User: What is the target?

Model: It is an acyltransferase from Bacillota, possibly just one domain of the protein.

User: I have its sequence and that of a 123-residue nanobody.

Target: MLYRNTGLYLDSNQAVIEIGDHTFLNRRSEILCKQNVRIGSHCAISWDVTITDTDYHELEGTETTSPVVIGDHVWIGCRATILKGVTIGPGAVVAAGAVVSKDVPARTLVAGVPAKPIRDNVIWSL

Starting nanobody: QVQLVESGGGLVQAGGSLRLSCAASGATFSIGLMTWFRQAPGKEREFVAAVRLDFGDTTYLPSVKGRFTISRDNAKNTVYLQMSSLKPEDTAVYYCGGIPPGSIATEGNVVYWGQGTQVTVSS

Folding the sequences together gives this model.
Amino acid sequence: MLYRNTGLYLDSNQAVIEIGDHTFLNRRSEILCKQNVRIGSHCAISWDVTITDTDYHELEGTETTSPVVIGDHVWIGCRATILKGVTIGPGAVVAAGAVVSKDVPARTLVAGVPAKPIRDNVIWSL
Amino acid sequence: QVQLVESGGGLVQAGGSLRLSCAASGATFSIGLMTWFRQAPGKEREFVAAVRLDFGDTTYLPSVKGRFTISRDNAKNTVYLQMSSLKPEDTAVYYCGGIPPGSIATEGNVVYWGQGTQVTVSS
């Protein structure tokens, strides 16, 4: 389910966005995709979230695009940013306002800029 | 508006089993997670297990994982804690807690508490 003013941006001929069943993106959230962004089932993506698989800055010899993979039952808090190449394990929670630049293990709460693990073995519901 | 009632506590020998029940009544749609906490004498209350009422996902305190199983019966608005291979250190008052949707399972997020049921494991 996509709420008001959400954006799915396919910025290349090869870009693919996949979103599983029972996942929603709330108001003003956007996915910026040049290669691949995959989001599992039963995820809650809050408002004003940005998910991008690319830096959009092409510097000499550096990789600017790498796939984002988000597992099942992930909660992404409002105003969080998910950066290129990140894998978020199932059941993880990304706190509001967090900037995620590294993988998040399953069922882990991460917070901050840059996001860091705060708690293991979390469980959440909507 | 939600009432939680625990039952099933008692005295058991080490290695034994007990099943705790937590029956919920009232506005039960306001609960997203059901939890168990326990408090041993002189210690802080600690998380034991939680179950997500919509899809049944569970999590456990590491020291009880593999010995305790939390389960739900949504038709009866009841959550169970099956405790096996009990040890004297499992002796505590066990509390059922209800957490509204949109929260993670922490003691501070519990809005509805039961009265507690005593579990005593003799050596």
């Amino acid at each position: 389910m996509l709420y008001r003013n959400t954006g799915l941006y396919l910025d290349s001929n090869q870009a693919v966005i996949e979103i599983g069943d029972h996942t929603f993106l709330n108001r003003r959230s956007e996915i910026l995709c040049k290669q691949n962004v995959r989001i599992g089932s039963h995820c809650a993506i809050s408002w004003d979230v940005t998910i991008t698989d690319t830096d959009y800055h092409e510097l000499e010899g550096t990789e600017t695009t790498s796939p984002v993979v988000i597992g099942d039952h992930v909660w992404i808090g409002c105003r969080a940013t998910i950066l290129k190449g990140v894998t978020i394990g199932p059941g993880a929670v990304v706190a509001a306002g967090a900037v995620v630049s590294k993988d998040v293990p399953a069922r882990t709460l991460v917070a901050g800029v840059p996001a860091k693990p705060i708690r293991d073995n979390v469980i959440w519901s909507l | 508006q939600v009432q939680l009632v625990e039952s099933g506590g008692g005295l058991v020998q080490a290695g034994g089993s007990l099943r705790l029940s937590c029956a919920a009544s009232g506005a039960t749609f306001s609960i997203g997670l059901m939890t168990w906490f326990r408090q041993a004498p002189g210690k802080e209350r600690e998380f034991v297990a939680a179950v997500r009422l919509d899809f049944g996902d569970t999590t456990y305190l590491p020291s009880v994982k593999g010995r305790f199983t939390i389960s739900r019966d949504n038709a009866k608005n009841t959550v169970y804690l099956q405790m096996s291979s009990l040890k004297p250190e499992d002796t505590a008052v066990y509390y059922c807690g209800g957490i509204p949707p949109g929260s993670i399972a922490t003691e501070g997020n519990v809005v509805y508490w039961g009265q507690g049921t005593q579990v005593t494991v003799s050596s």

Where is the site?

Model: It centres on the target's C-terminal stretch, Asn121 to Leu126, with nearby residues including Ala44, His73, Trp75, Arg107, Leu109 and Arg119. Numbering runs sequentially along each chain, without an antibody scheme. All the structures here, and every rise or fall in affinity, are computed estimates rather than measurements.

User: Taking this nanobody as the baseline, what do the CDR3 substitutions G102M and I104L do?

Model: Predicted affinity increases greatly, and this design becomes the baseline. Met102 keeps glycine's backbone hydrogen bond with target Ser125 and adds a flexible, nonpolar side chain against target Ala44, Trp75, Trp124 and Leu126. Position 104 shifts from target Ile123 and Trp124 to Val122. Covering that hydrophobic patch plausibly helps, though this design cannot separate the two substitutions.

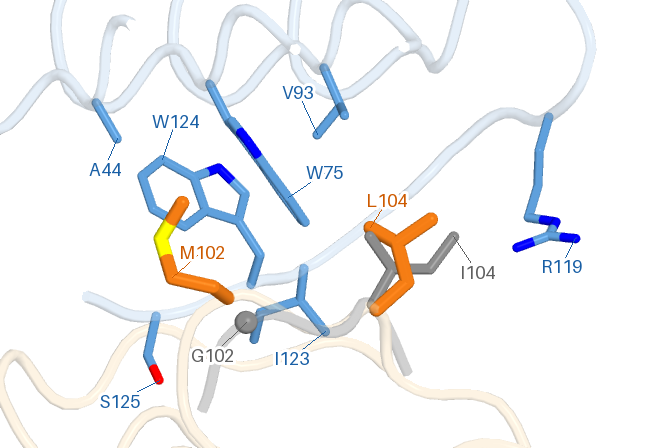
G102M and I104L near target Ala44, Trp75 and Trp124, with old side chains gray, new ones orange and target residues blue. Only one of the repeated predictions is pictured each time, with dashes for its possible hydrogen bonds; the text counts only contacts that most of the models share.

User: What about P101L with L104F?

Model: The predicted effect is strongly negative. In the baseline, binder Pro101 rests on target Leu126 and Leu104 on target Val122, but the variant cannot be placed reliably. Losing proline's rigidity or adding a ring might disturb CDR3.

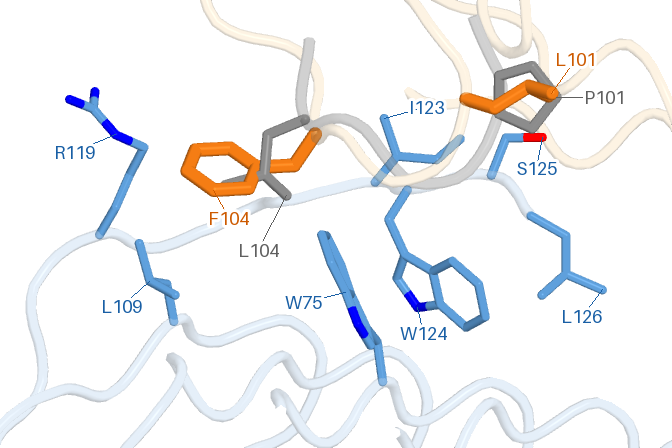
P101L and L104F with target Trp75, Leu109 and Leu126.

User: And G32D with M102W?

Model: Predicted affinity decreases sharply, and no dependable complex emerges. Gly32 in CDR1 had made a backbone hydrogen bond to target Ser125, while Met102 covered the hydrophobic patch. Either a charge at 32 or a broad ring at 102 could be responsible.

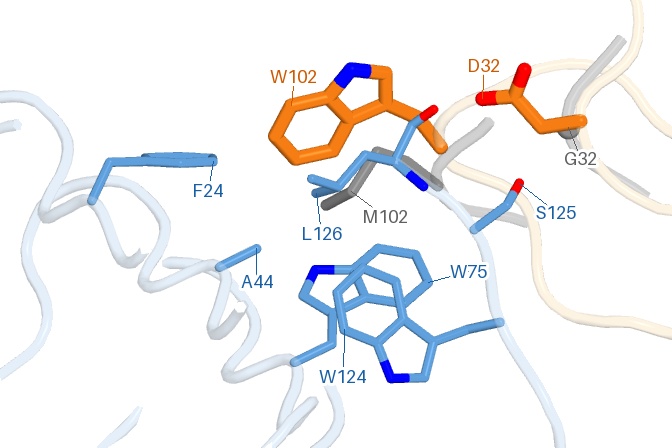
G32D and M102W with target Trp75, Trp124 and Ser125.

User: How does T58I fare in CDR2?

Model: Its predicted effect is negative. The backbone of Thr58 hydrogen-bonds to target Arg107, whereas Ile58 only grazes target Arg107 and Ile123. Since isoleucine has the same backbone groups, it may shift the local geometry. New packing of binder Leu33 and Arg52 on target Ser125 does not compensate.

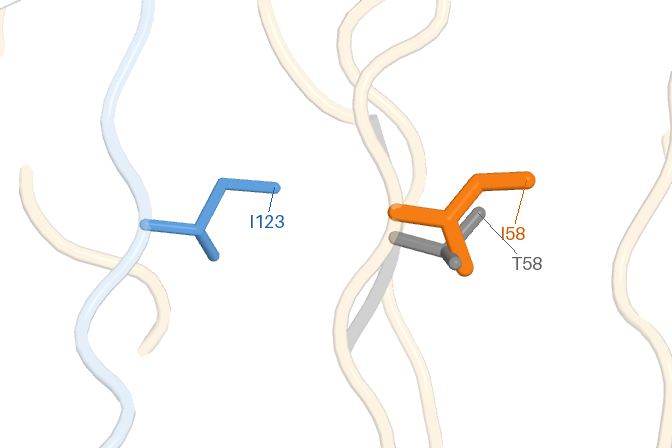
T58I beside target Ile123.

User: What happens with G32N and L33T in CDR1?

Model: There is a large decrease in predicted affinity, and the binding arrangement becomes uncertain. Leu33 had lain against target Ile123 and Trp124, which a shorter, more polar threonine would probably cover less well. Asn32 might also disturb the backbone bond to target Ser125.

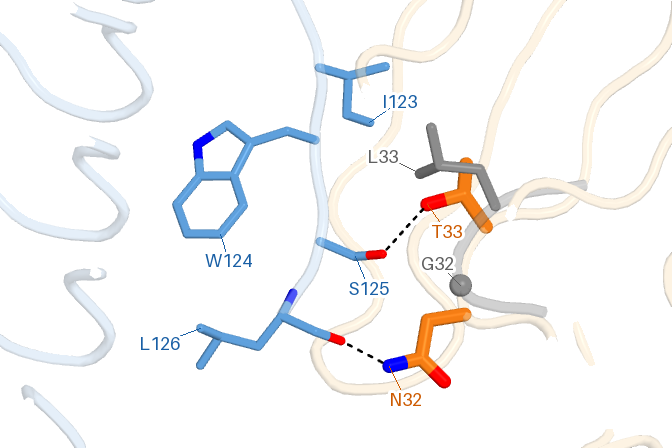
G32N and L33T with target Ile123, Trp124 and Ser125.

User: And D54S with M102V?

Model: The predicted effect is very negative, with no trustworthy structure to inspect. Asp54 in CDR2 only brushed target Ser125 and Leu126, so suspicion falls more on Val102, which is branched and lacks methionine's reach toward target Ala44 and Trp75.

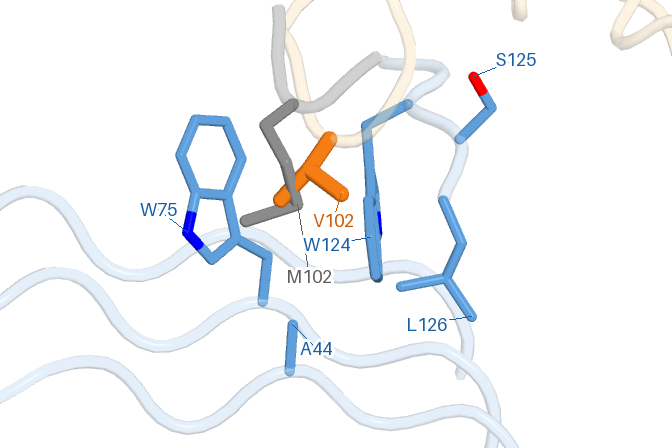
M102V among target Ala44, Trp75, Trp124 and Leu126.

User: What do G32A and R52S do?

Model: Predicted affinity increases, making this the new baseline. Ala32 packs against target Ser125 in place of glycine's backbone bond. Ser52 gives up arginine's hydrogen bond to target His73 and its packing on His73 and Ile123. Meanwhile, binder Asp54 gains a hydrogen bond to target Ser125, and binder Phe55 meets target His73. Removing the long arginine may let CDR2 settle differently, but the credit belongs to the pair.

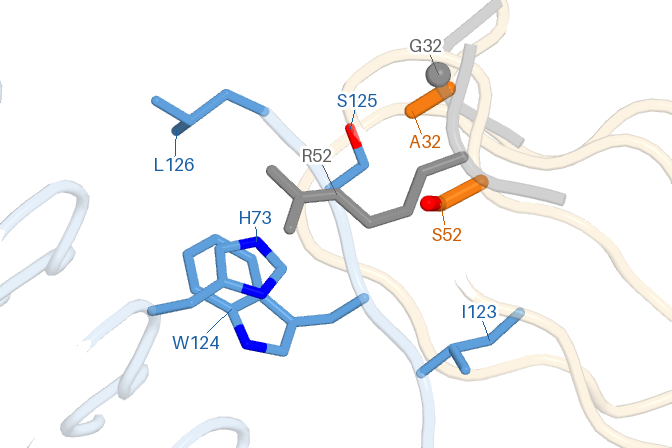
G32A and R52S with target His73, Ile123 and Ser125.

User: What if that serine becomes tyrosine, S52Y?

Model: Predicted affinity decreases steeply, and the variant has no reliable placement. Ser52 lies in light contact with target Ile123, Trp124 and Ser125. A space that accepts serine or a flexible arginine may not accommodate a rigid ring.

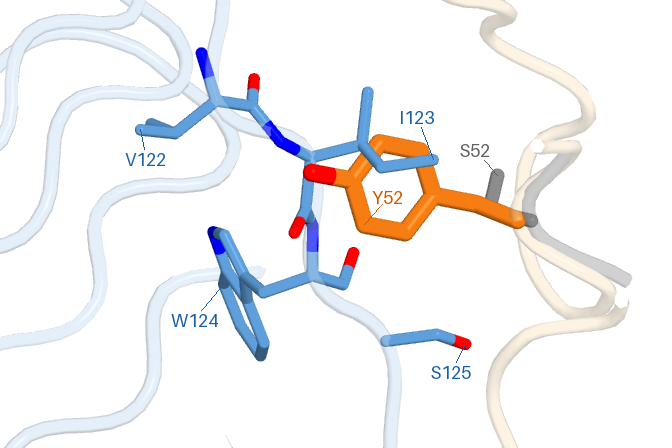
S52Y laid onto the earlier design's pose, beside target Ile123, Trp124 and Ser125.

User: What does the reversion M102G do?

Model: It has a large negative predicted effect. The backbone bond with target Ser125 survives, but packing against target Ala44, Trp75, Trp124 and Leu126 disappears. As the only substitution, it shows that the methionine matters in these predictions, probably by burying that nonpolar surface.

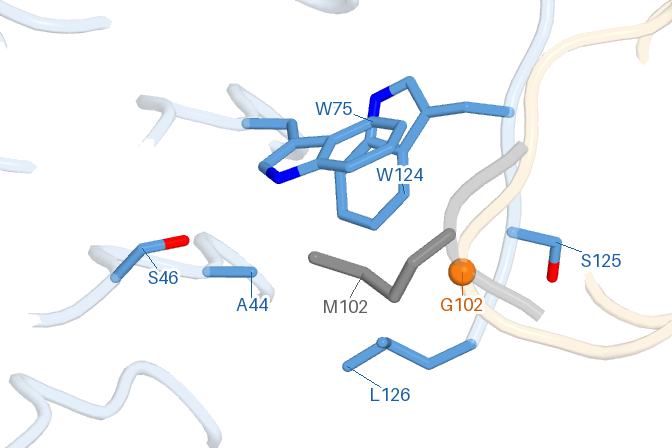
M102G with target Ala44, Trp75, Trp124 and Leu126.

User: How about L104F with A105N?

Model: Predicted affinity decreases. Leu104 packs on target Leu109 in this baseline, and Phe104 extends that to target Arg119 and Val122. Where Ala105 hardly met target Ile123, Asn105 hydrogen-bonds to the backbone of target Asn121 and Ile123. Binder Asp54 loses its packing on target Ser125, but the contacts offer no clear explanation: a busier interface need not be a better one.

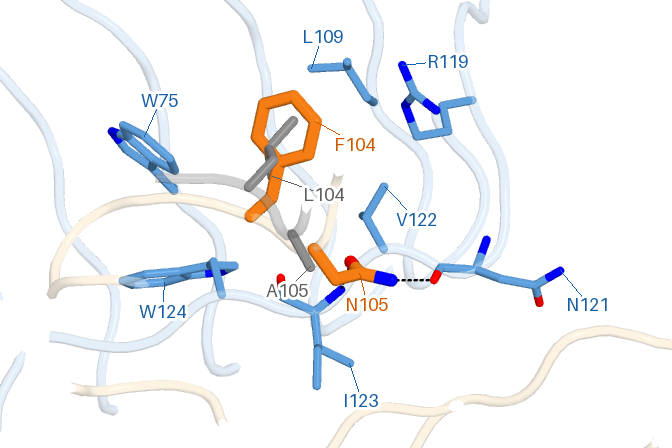
L104F and A105N with target Leu109, Arg119, Asn121 and Ile123.

User: And D54L with T106D?

Model: The predicted effect is positive, and both substitutions enter the baseline. Thr106 in CDR3 only skimmed target Arg119, while Asp106 forms a salt bridge with it. Leu54 surrenders aspartate's hydrogen bond and packing with target Ser125, and binder Met102 loses its packing on target Leu126. The charge pairing is the likeliest benefit, although it is not isolated here.

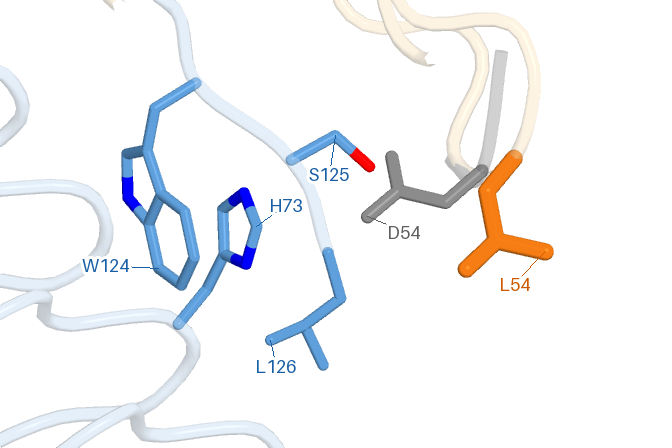
D54L near target His73, Ser125 and Leu126.

User: What comes of T59M and M102W?

Model: A large decrease in predicted affinity. Met59 in CDR2 still contacts target Ile123 but lacks the hydroxyl with which threonine bonded to the backbone of target Asn121. Trp102 reaches target Phe24 and Leu126 yet leaves Trp124, as does binder Leu33. The lost bond and altered packing may both contribute.

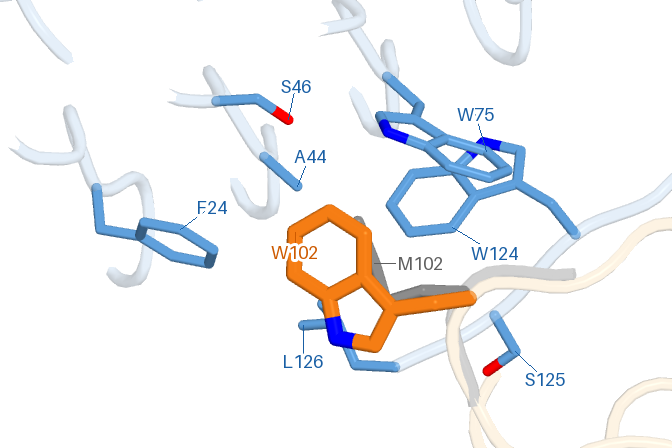
M102W with target Phe24, Ala44, Trp75 and Trp124.

User: What about S52L and P101Y?

Model: The predicted effect is heavily negative, and the model settles on no convincing complex. Leucine could crowd the space Ser52 occupies beside target Ile123 and Ser125. Tyrosine replaces the proline that lay on target Leu126 and may have held CDR3 in shape.

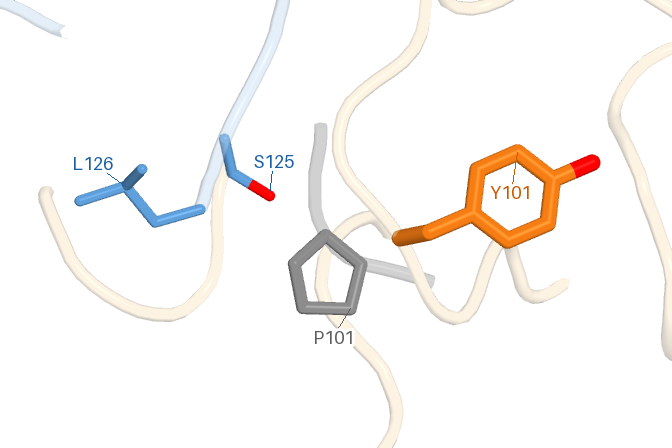
P101Y beside target Ser125 and Leu126.

User: And I99L with M102G?

Model: Predicted affinity decreases by a wide margin. Neither residue at binder position 99 makes lasting contact with the target. Gly102 again keeps the backbone bond with target Ser125 while abandoning Ala44, Trp75 and Trp124, so the missing methionine could well account for the result.

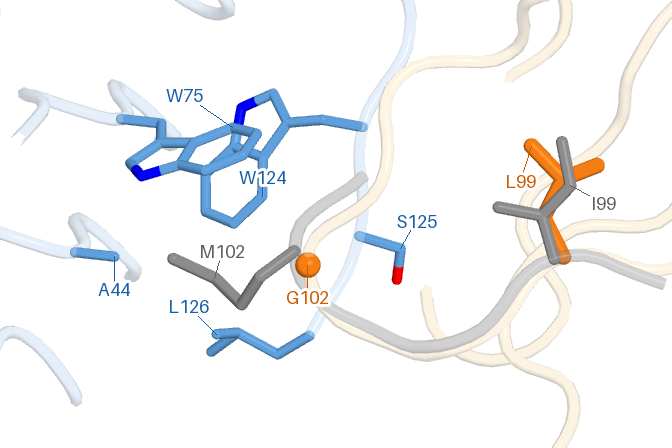
I99L and M102G with target Ala44, Trp75 and Trp124.

User: How do two tyrosines fare, L33Y and L104Y?

Model: Their predicted effect is strongly negative, leaving the nanobody's position in doubt. Leu33 sits against target Ile123 and Trp124, and Leu104 lightly contacts target residues including Trp75, Val93 and Leu109. A larger ring with a polar tip may fit poorly in either mostly nonpolar setting.

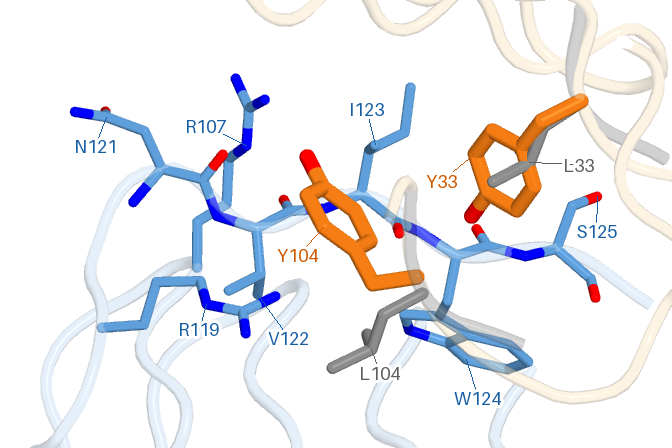
L33Y and L104Y laid onto the earlier design's pose, with target Arg119, Ile123 and Trp124.

User: What do V51D and D106A do?

Model: Predicted affinity decreases substantially. Ala106 loses the salt bridge to target Arg119 and has no steady contact in its place. Asp51, like the valine, scarcely reaches target Ile123, but its charge might unsettle the nanobody's own packing, so the salt bridge cannot take all the blame.

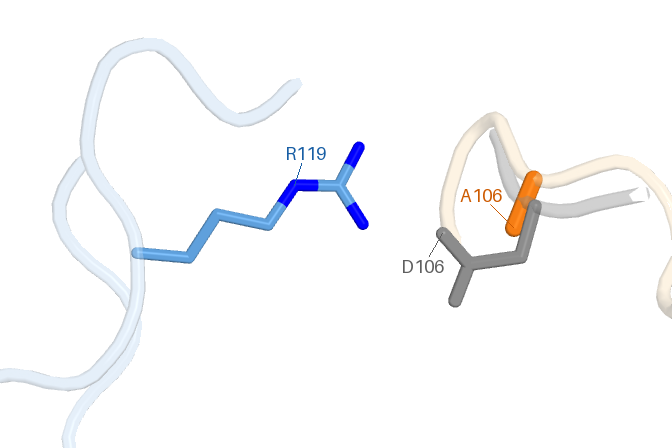
D106A beside target Arg119.

User: And the conservative substitution L54I?

Model: The predicted effect is negative. Both side chains only brush target Ser125, with isoleucine also grazing Leu126, and binder Ser52 gains a hydrogen bond to target Ser125. These contacts do not explain the decrease; branching nearer the backbone may suit this loop less well.

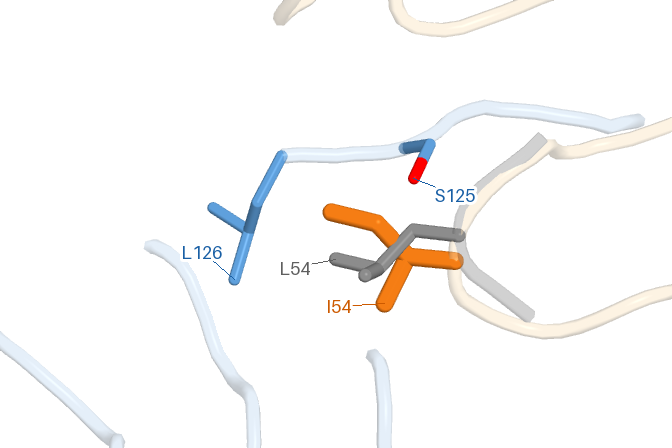
L54I near target Ser125 and Leu126.

User: What does F55E do?

Model: Predicted affinity increases, and the substitution is kept. Phe55 packed against target His42 and His73. Glu55 lets go of His42, stays against His73 and hydrogen-bonds to target Ser125, suggesting that a carboxylate suits this polar edge. Binder Met102 and Leu104 also regain packing on target Leu126 and Leu109, respectively.

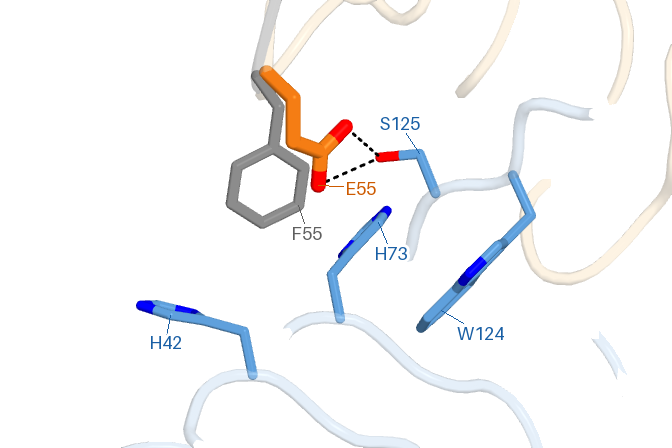
F55E with target His42, His73 and Ser125.

User: Which design is best overall?

Model: The one just described, carrying G32A, R52S, D54L, F55E, G102M, I104L and T106D. Its predicted affinity is far higher than the starting nanobody's, and its interface is modelled with confidence.

Its sequence: QVQLVESGGGLVQAGGSLRLSCAASGATFSIALMTWFRQAPGKEREFVAAVSLLEGDTTYLPSVKGRFTISRDNAKNTVYLQMSSLKPEDTAVYYCGGIPPMSLADEGNVVYWGQGTQVTVSS

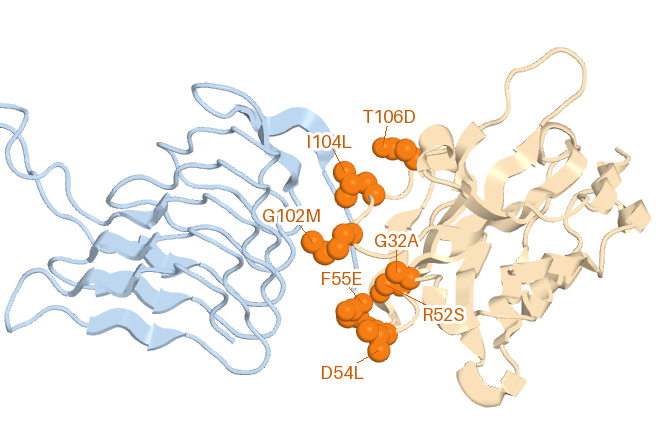
The whole final complex, with the target pale blue, the binder pale orange and side chains that differ from the start as orange spheres.

User: So what does this target want from a binder?

Model: The predictions favor nonpolar packing around the target's C-terminal stretch, edged with polar contacts. The clearest case is binder Met102, which covers target Ala44, Trp75, Trp124 and Leu126 while its backbone pairs with Ser125. Around it, binder Leu33 meets target Ile123 and Trp124, binder Pro101 meets target Leu126, and binder Leu104 meets target Trp75 and Leu109.

At the edges, they favor binder Glu55 for target His73 and Ser125, and binder Asp106 for target Arg119. Binder Thr58 and Thr59 supply hydrogen bonds to target Arg107 and the backbone of Asn121. Small residues at binder positions 32 and 52 do well together.

The predictions disfavor glycine at binder position 102, tyrosine at 52, and isoleucine at 54 or 58. Designs that replace Pro101, or put aromatic rings at 33, 102 or 104, also fare worse, though each carries a second substitution, so those warnings are less certain.